This walk-through concerns the ribosomal processing cysteine protease Prp from Eubacteriaceae, and a nanobody designed to bind it.

Target sequence: MITCNFQREDGMIKSLVVNGHSGYDDIGKDIVCAAVSTLTISAINGLLEYVKLEFYYKVNEDGFLEFRIPEIYDDKQFTKAKAILETLYLGLKSIEKEYESYVKVVG
Starting nanobody sequence: QVQLVESGGGLVQSGDSLRLSCTASGRTSGIILMGWYRQAPGKRRELVADIFFAGLTNYADSVKGRFTISRDNTKDTVYLQMNSLKPEDTAVYYCNAYSLREMKLYWGKGTQVTVSS

The two are predicted to dock like this:
Amino acid sequence: MITCNFQREDGMIKSLVVNGHSGYDDIGKDIVCAAVSTLTISAINGLLEYVKLEFYYKVNEDGFLEFRIPEIYDDKQFTKAKAILETLYLGLKSIEKEYESYVKVVG
Amino acid sequence: QVQLVESGGGLVQSGDSLRLSCTASGRTSGIILMGWYRQAPGKRRELVADIFFAGLTNYADSVKGRFTISRDNTKDTVYLQMNSLKPEDTAVYYCNAYSLREMKLYWGKGTQVTVSS
Repeated sequence: MITCNFQREDGMIKSLVVNGHSGYDDIGKDIVCAAVSTLTISAINGLLEYVKLEFYYKVNEDGFLEFRIPEIYDDKQFTKAKAILETLYLGLKSIEKEYESYVKVVG
Repeated sequence: QVQLVESGGGLVQSGDSLRLSCTASGRTSGIILMGWYRQAPGKRRELVADIFFAGLTNYADSVKGRFTISRDNTKDTVYLQMNSLKPEDTAVYYCNAYSLREMKLYWGKGTQVTVSS
């Protein structure tokens, strides 16, 4: 099962942790991993290339990928970042709905 | 599956420079992060530097200003330029890569860097 854990402060998404269990070659899990990774990469590109927002990231030895969004003081940058992160959240929720046994979205 | 092959380690004197390289092969399309860790005898493995596919970087405080990480996405290769080397930089340097597509961290076999006084 893939877990996408969002943390929010005052309605703003401040962090995302993506964690997947290593497993056997399951066609359903392979499809879901592709979908989750594509949406996540797209959001990262939007934040870095379009919004020009650098963020904290870390991967631990267990394969947990963490992103943390810094404080955003510019109103336009904040609005753009929020739109991208909420779009990512909604996309992952849609995948969860279709593939409930493979994905869990928290937060 | 991803294989990582490091090169460029060796024995140098304090103040010298070295350039490490690491090439990823196999199923590389999902790799979003490549980097370098090091482990000195009797110490825990520590992050040296890493780089996102989009160019965002992290550095350990102990190497800031001396080491530079760069990536050639066309060759799936990451480089570590190590300037002003010190004896405390002596360690085995491990390349790593994170595949988001597989949600998996891959490691190279390591290359020895030894800095003498």

Every effect on binding described here comes from a structure prediction model, not from a laboratory measurement, and so do the structures themselves.

### Step 1: T57A and N58Q

The starting nanobody took on T57A and N58Q together, and this variant was predicted to bind the target more tightly than its parent. Both positions lie in CDR2 (residues are numbered sequentially along each chain). Binder T57 only grazed target Y57, and A57 did the same. Binder N58 had packed against Y57; Q58 kept that packing and added a hydrogen bond from its own backbone to Y57. Elsewhere, the binder's R45 lost its salt bridge with target E61, and L100 and M103 each lost a little packing. The extra hydrogen bond may have helped, but the mutations came as a pair, so neither can be credited alone. Both were carried forward.

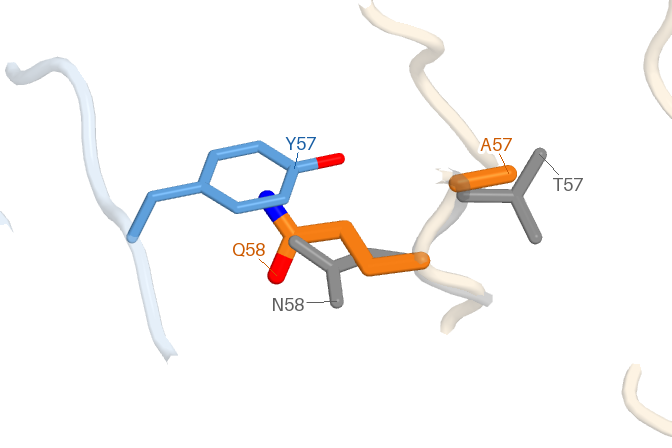
N58Q and T57A beside target Y57, with the old side chains in gray, the new ones in orange and the target in blue. In every panel, a dashed line is a polar contact in that particular model; the text follows the consensus of the predictions, so the two can differ.

### Step 2: D50I and R101K

D50I and R101K were added to the best design so far, and the model expected the binder to bind the target much worse. D50, in CDR2, had packed on target Y57 and hydrogen-bonded to it through its side chain. R101, in CDR3, had formed a salt bridge with target D30 and packed on A34. With both changed, the model could no longer place the binder with confidence, so no new contacts can be read. Isoleucine cannot make aspartate's side-chain hydrogen bond, which is a likely part of the problem. Lysine keeps arginine's positive charge, so its share is harder to guess. The best design was unchanged.

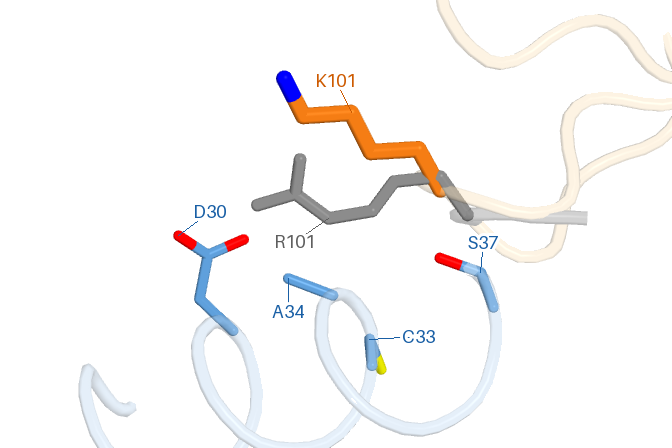
R101K near target D30, C33, A34 and S37, with the variant laid onto the earlier design's pose.

### Step 3: L105M

Introduced alone into the best design so far, L105M was a predicted improvement for binding. Residue 105 sits in CDR3, where leucine had packed on target V59, E61 and G63. Methionine stayed on V59 and E61 and exchanged G63 for N60. Around it, the binder's I32 and L100 both gained packing on target L65, and W107 gained packing on E61. Methionine is nonpolar like leucine but longer and more flexible, which probably let it suit this mixed patch. L105M was carried forward.

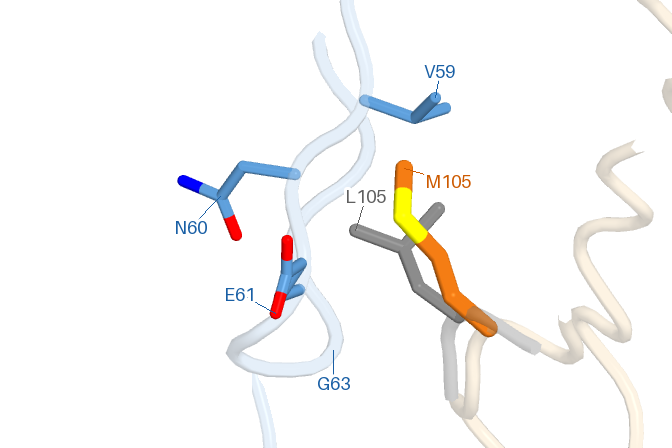
L105M beside target V59, N60, E61 and G63.

### Step 4: E102D

With E102D in place, predicted binding stayed about level with the best design so far. E102, in CDR3, had no steady contact with the target, and D102 merely brushed against target S22. The one loss was at another position, where the backbone of the binder's L56 gave up a hydrogen bond to Y57. Aspartate carries the same negative charge on a shorter side chain, so a small effect at a residue hardly in contact is unsurprising. The mutation was not kept.

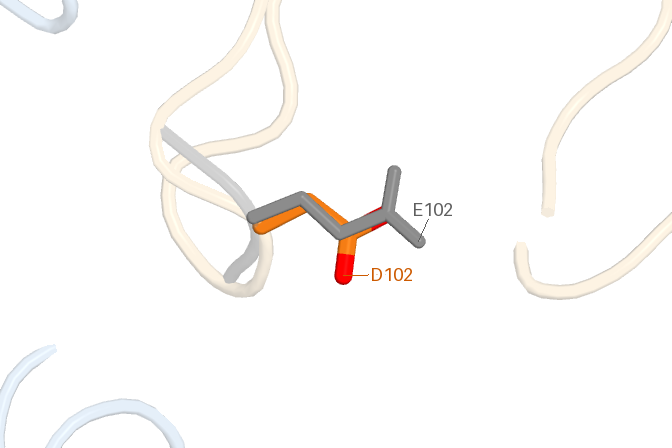
E102D in CDR3, where no target residue is close enough to be drawn.

### Step 5: F53P and Y98F

Carrying F53P and Y98F together, the best design so far was predicted to bind the target more tightly. In CDR2, F53 had packed on the target in the starting design but no longer had a steady contact there, and P53 had none either. In CDR3, Y98 had packed on target V59 and G63, and its side chain had hydrogen-bonded to the backbone of G63. F98 lacks the hydroxyl, so that bond went, and only the packing on V59 remained. L56 lost its backbone hydrogen bond to Y57, and M103 lost its packing on I2. On paper these are losses, so the contacts do not explain the gain, nor can it be assigned to either mutation. Both were carried forward.

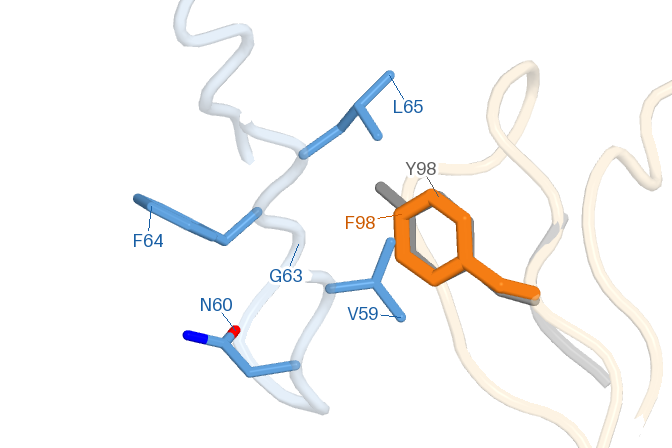
Y98F near target V59, N60, G63, F64 and L65.

### Step 6: F52V and F98L

The variant with F52V and F98L was expected to bind the target far less tightly than the best design so far. F52, in CDR2, had packed on target I44, L48, F55 and Y57, a broad greasy patch. F98, in CDR3, had packed on V59. Once both were replaced, the model found no placement it trusted. Valine and leucine are still nonpolar but smaller and not aromatic, so they probably filled the space less well. Which replacement did more harm is unknown. Neither was kept.

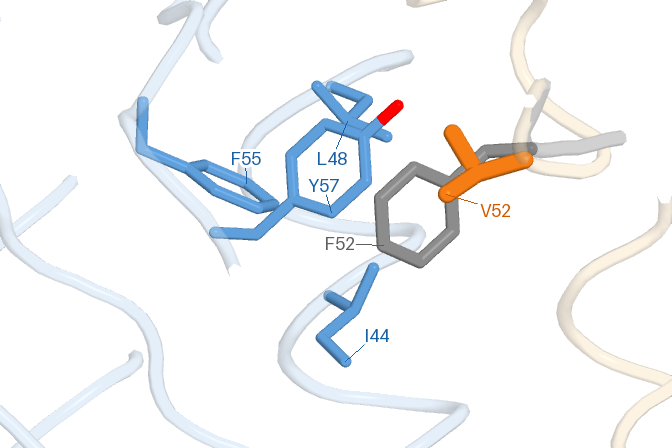
F52V near target I44, L48, F55 and Y57, with the variant laid onto the earlier design's pose.

### Step 7: G30Y and M105T

With G30Y and M105T in place, the binder was predicted to bind the target much worse than the best design so far. G30, in CDR1, had only skimmed target I41, while M105 had packed on V59, N60 and E61. The predicted complex lost its definition, leaving no contacts to trust for either new residue. Threonine is shorter and more polar than methionine and would be expected to cover V59 poorly, although the bulky tyrosine at position 30 could also have interfered. The best design stayed as it was.

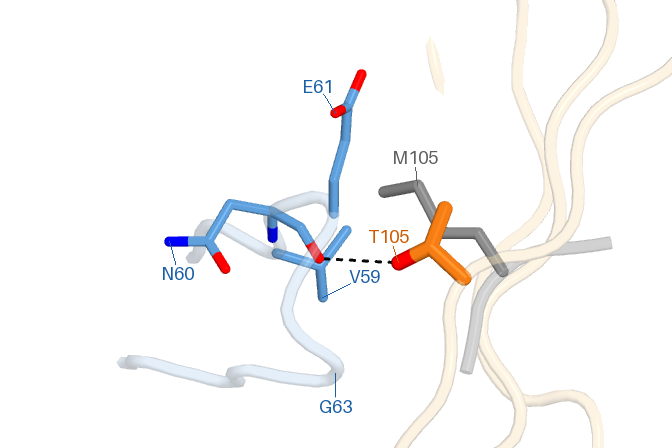
M105T near target V59, N60, E61 and G63.

### Step 8: L56I and A57T

L56I and A57T, the second restoring the starting residue, were together a large predicted setback for the best design so far. In CDR2, L56 had packed on target L48, E54, F55 and Y57; I56 kept all of these except F55. Position 57 only grazed Y57 before and after. The backbones of D50 and Q58 also lost their hydrogen bonds to Y57. Isoleucine is as nonpolar as leucine but differently branched, and that shape may fit less well here. The pairing leaves this unproven, and neither mutation was kept.

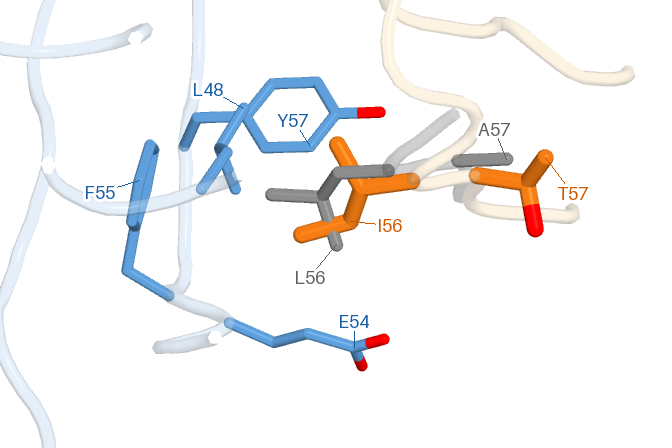
L56I and A57T near target L48, E54, F55 and Y57.

### Step 9: A57I and E102G

After A57I and E102G were introduced into the best design so far, predicted binding fell sharply. A57 had just touched target Y57, and E102 had just touched S22 and Y24. Neither I57 nor G102 held a steady contact. Such faint touches are too little to account for so large a drop, and the contacts offer no better explanation. Isoleucine is much bulkier than alanine, and glycine removes glutamate's charged side chain, but the two effects cannot be separated. The best design did not change.

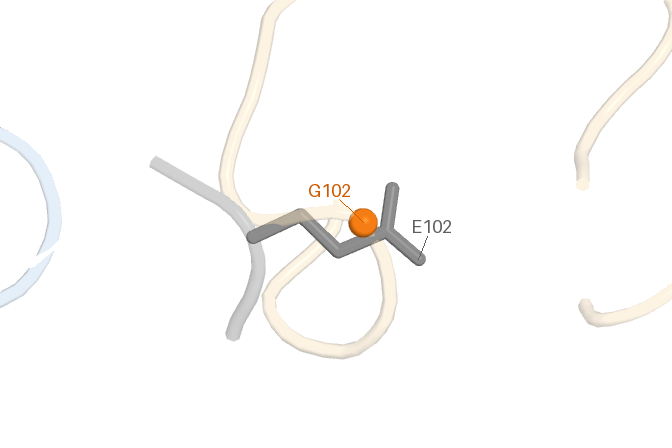
E102G, with the old binder laid onto the new pose and no target residue close enough to be drawn.

### Step 10: M105Q

The M105Q variant was predicted to bind the target far less tightly than the best design so far. M105 had packed on target V59, N60 and E61, whereas Q105 had no steady contact at all. The damage spread: I32 lost its packing on L65, L33 lost V59, and the backbone of D50 lost its hydrogen bond to Y57. Glutamine is close to methionine in size but polar, so the likely fault is its polarity beside nonpolar V59. As a single mutation, this one ties the loss to position 105. It was not kept.

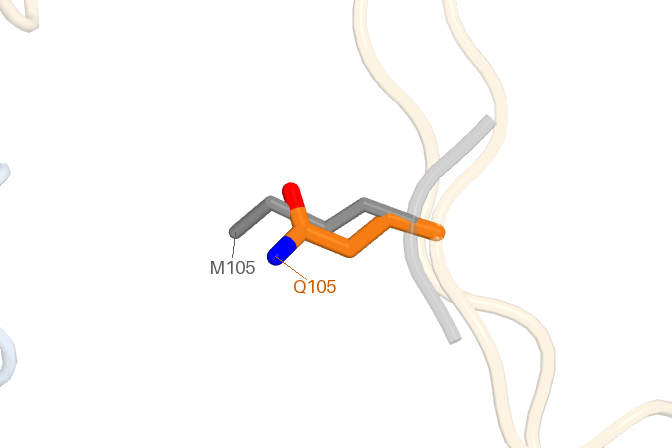
M105Q, with the old binder laid onto the new pose and no target residue close enough to be drawn.

### Step 11: L33D

With L33D in place, the best design so far was expected to bind the target much worse. L33, in CDR1, had packed on target Y57 and V59. The aspartate variant gave no dependable position for the binder on the target. A small, negatively charged side chain is a poor substitute for leucine against a nonpolar residue such as V59, which probably explains the result. L33 stayed.

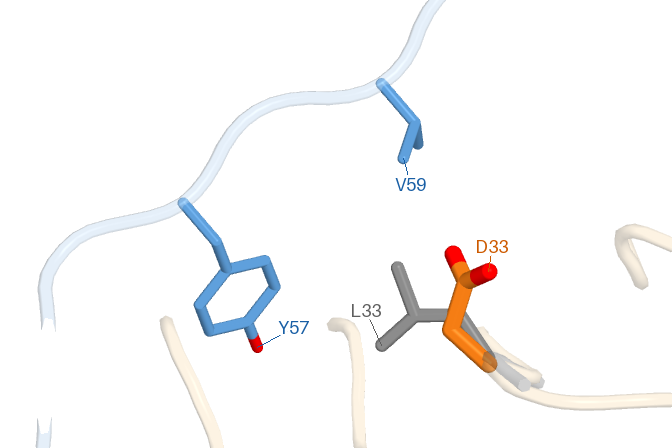
L33D near target Y57 and V59, with the variant laid onto the earlier design's pose.

### Step 12: A54G and L100R

Introduced together into the best design so far, A54G and L100R were a large predicted setback for binding. A54, in CDR2, had packed on target L48 and E49. L100, in CDR3, had packed on S37, T40 and L65. Afterward, the model was unsure where the binder sat. Arginine puts a long, charged side chain where a nonpolar one had been, a plausible cause, but glycine also removed A54's small side chain. The pair does not show which mattered, and neither was kept.

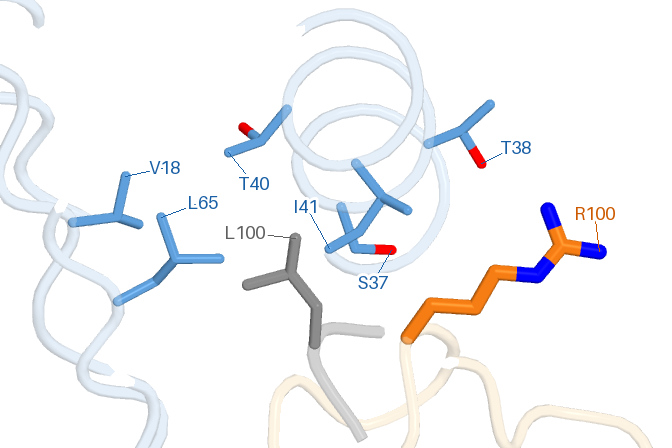
L100R near target V18, S37, T38, T40, I41 and L65.

### Step 13: L33V and R101L

With L33V and R101L added to the best design so far, predicted binding dropped a long way. V33 still packed on target Y57 but lost V59. L101 packed on A34, just as R101 had; the arginine's starting salt bridge with D30 was already absent from the best design. Valine is shorter than leucine, which may explain the lost reach to V59, while R101L removed a positive charge. How much each contributed is unclear. The best design stood.

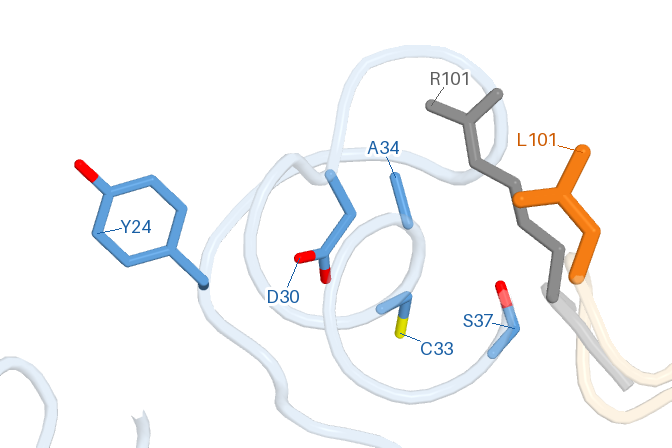
R101L near target Y24, D30, C33, A34 and S37.

### Step 14: L56N and R101N

The L56N and R101N variant was predicted to bind the target far less tightly than the best design so far. L56 had packed on target L48, E54, F55 and Y57, but N56 kept only L48. At position 101, packing on A34 gave way to a side-chain hydrogen bond from N101 to S37. The backbone of D50 lost its hydrogen bond to Y57, and F52 lost its packing on F55. Asparagine is polar and probably suits the greasy surroundings of position 56 poorly, though R101N may share the blame. Neither was kept.

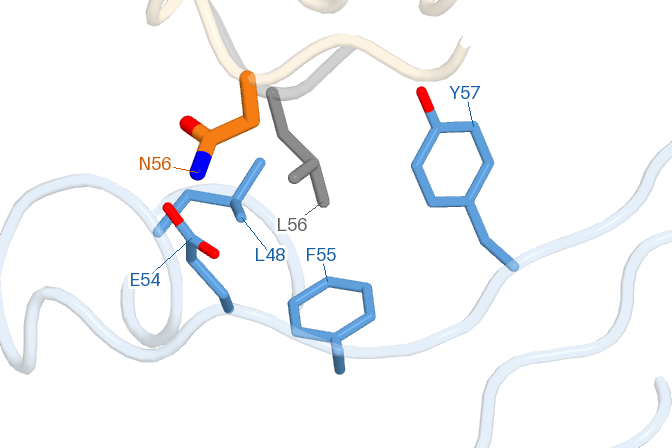
L56N near target L48, E54, F55 and Y57.

### Step 15: L33F

With L33F as its only change, the best design so far was expected to bind the target much worse. F33 still packed on Y57 and V59, the same target residues that L33 had touched. The only listed loss was the backbone hydrogen bond from Q58 to Y57, which seems too little to explain the size of the drop. Phenylalanine is nonpolar but larger than leucine, so it may simply be too big here. L33 was retained.

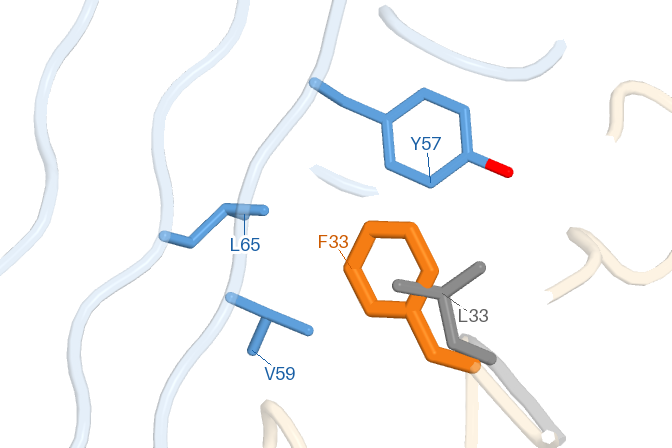
L33F near target Y57, V59 and L65.

### Step 16: L33F and F52Y

L33F and F52Y, introduced together into the best design so far, were a severe predicted setback for binding. L33 had packed on target Y57 and V59, and F52 on I44, L48, F55 and Y57. No reliable arrangement of the two proteins came out of the model. L33F had already done badly alone, so it may account for much of this. Tyrosine adds a polar hydroxyl to a side chain in nonpolar surroundings, but its own effect cannot be isolated. Neither mutation was kept.

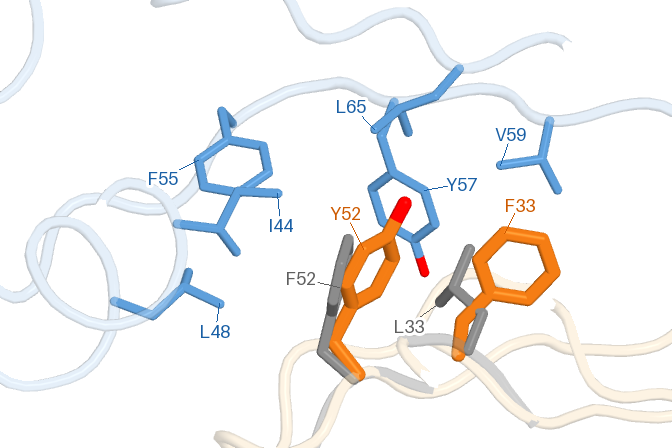
F52Y and L33F near target I44, L48, F55, Y57, V59 and L65, with the variant laid onto the earlier design's pose.

### Step 17: D50V

With D50V in place, predicted binding fell far below that of the best design so far. D50 had packed on target Y57 and hydrogen-bonded to it through both its backbone and its side chain. With valine there, the model lost its grip on how the two proteins meet. Valine is nonpolar and cannot make the side-chain hydrogen bond, which is the likeliest reason. This single mutation points to D50 itself, in line with the earlier D50I pair. D50 stayed.

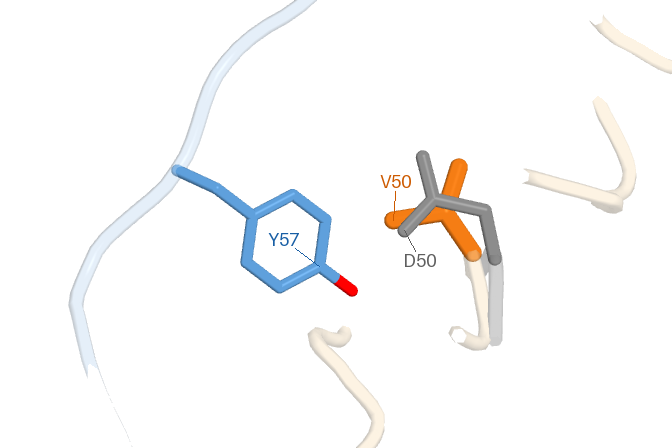
D50V near target Y57, with the variant laid onto the earlier design's pose.

### The finished design

The best design overall was the one reached at step 5. It carries T57A, N58Q, L105M, F53P and Y98F, and it is predicted to bind the target far better than the starting nanobody.

Final nanobody sequence: QVQLVESGGGLVQSGDSLRLSCTASGRTSGIILMGWYRQAPGKRRELVADIFPAGLAQYADSVKGRFTISRDNTKDTVYLQMNSLKPEDTAVYYCNAFSLREMKMYWGKGTQVTVSS

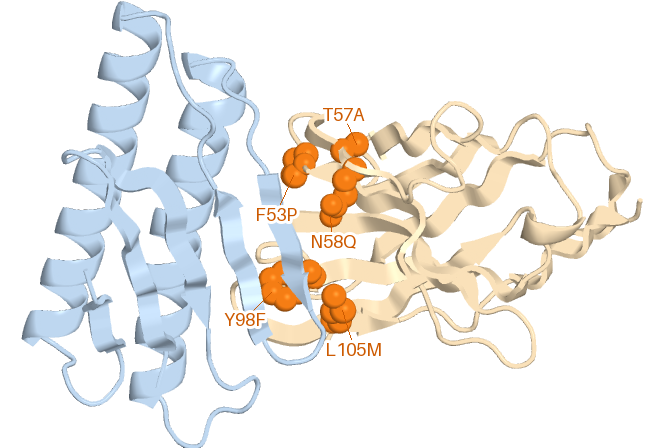
The whole final complex, with the target in pale blue, the binder in pale orange and the side chains that differ from the start as orange spheres.

### What this target wants from a binder

The predictions favor a mostly nonpolar binding surface with a well-placed polar anchor. Target Y57 is the hub, touched by L33, D50, F52, L56 and Q58 of the binder. Position 50 needs aspartate, since valine alone was predicted to ruin binding and isoleucine failed within a pair.

Position 33 wants leucine: aspartate and phenylalanine each failed alone, and valine failed in a pair. Position 105 wants a long, nonpolar side chain. Methionine was favored over leucine, glutamine failed alone, and threonine failed in a pair.

Other lessons are less certain because the mutations came in pairs. Phenylalanine at 52 and leucine at 56 both sit against the patch around L48, F55 and Y57, and every replacement tried at either position came with a large predicted loss. L100 packs near S37, T40 and L65, where an arginine coincided with failure. Arginine at 101 also looks worth keeping, as lysine, leucine and asparagine all appeared in failed pairs. Phenylalanine at 98 belongs to the best design, and its swap to leucine was part of another failed pair.

At position 57, alanine is the safe choice, since threonine and isoleucine both appeared in losing pairs. Position 102 tolerated aspartate in place of glutamate, but glycine there was part of a losing pair.

The clearest things to avoid are a charge at position 33, a polar side chain at 105 and the loss of aspartate at 50. A familiar contact is no guarantee either: F33 touched the same target residues as L33 and was still predicted to bind much worse.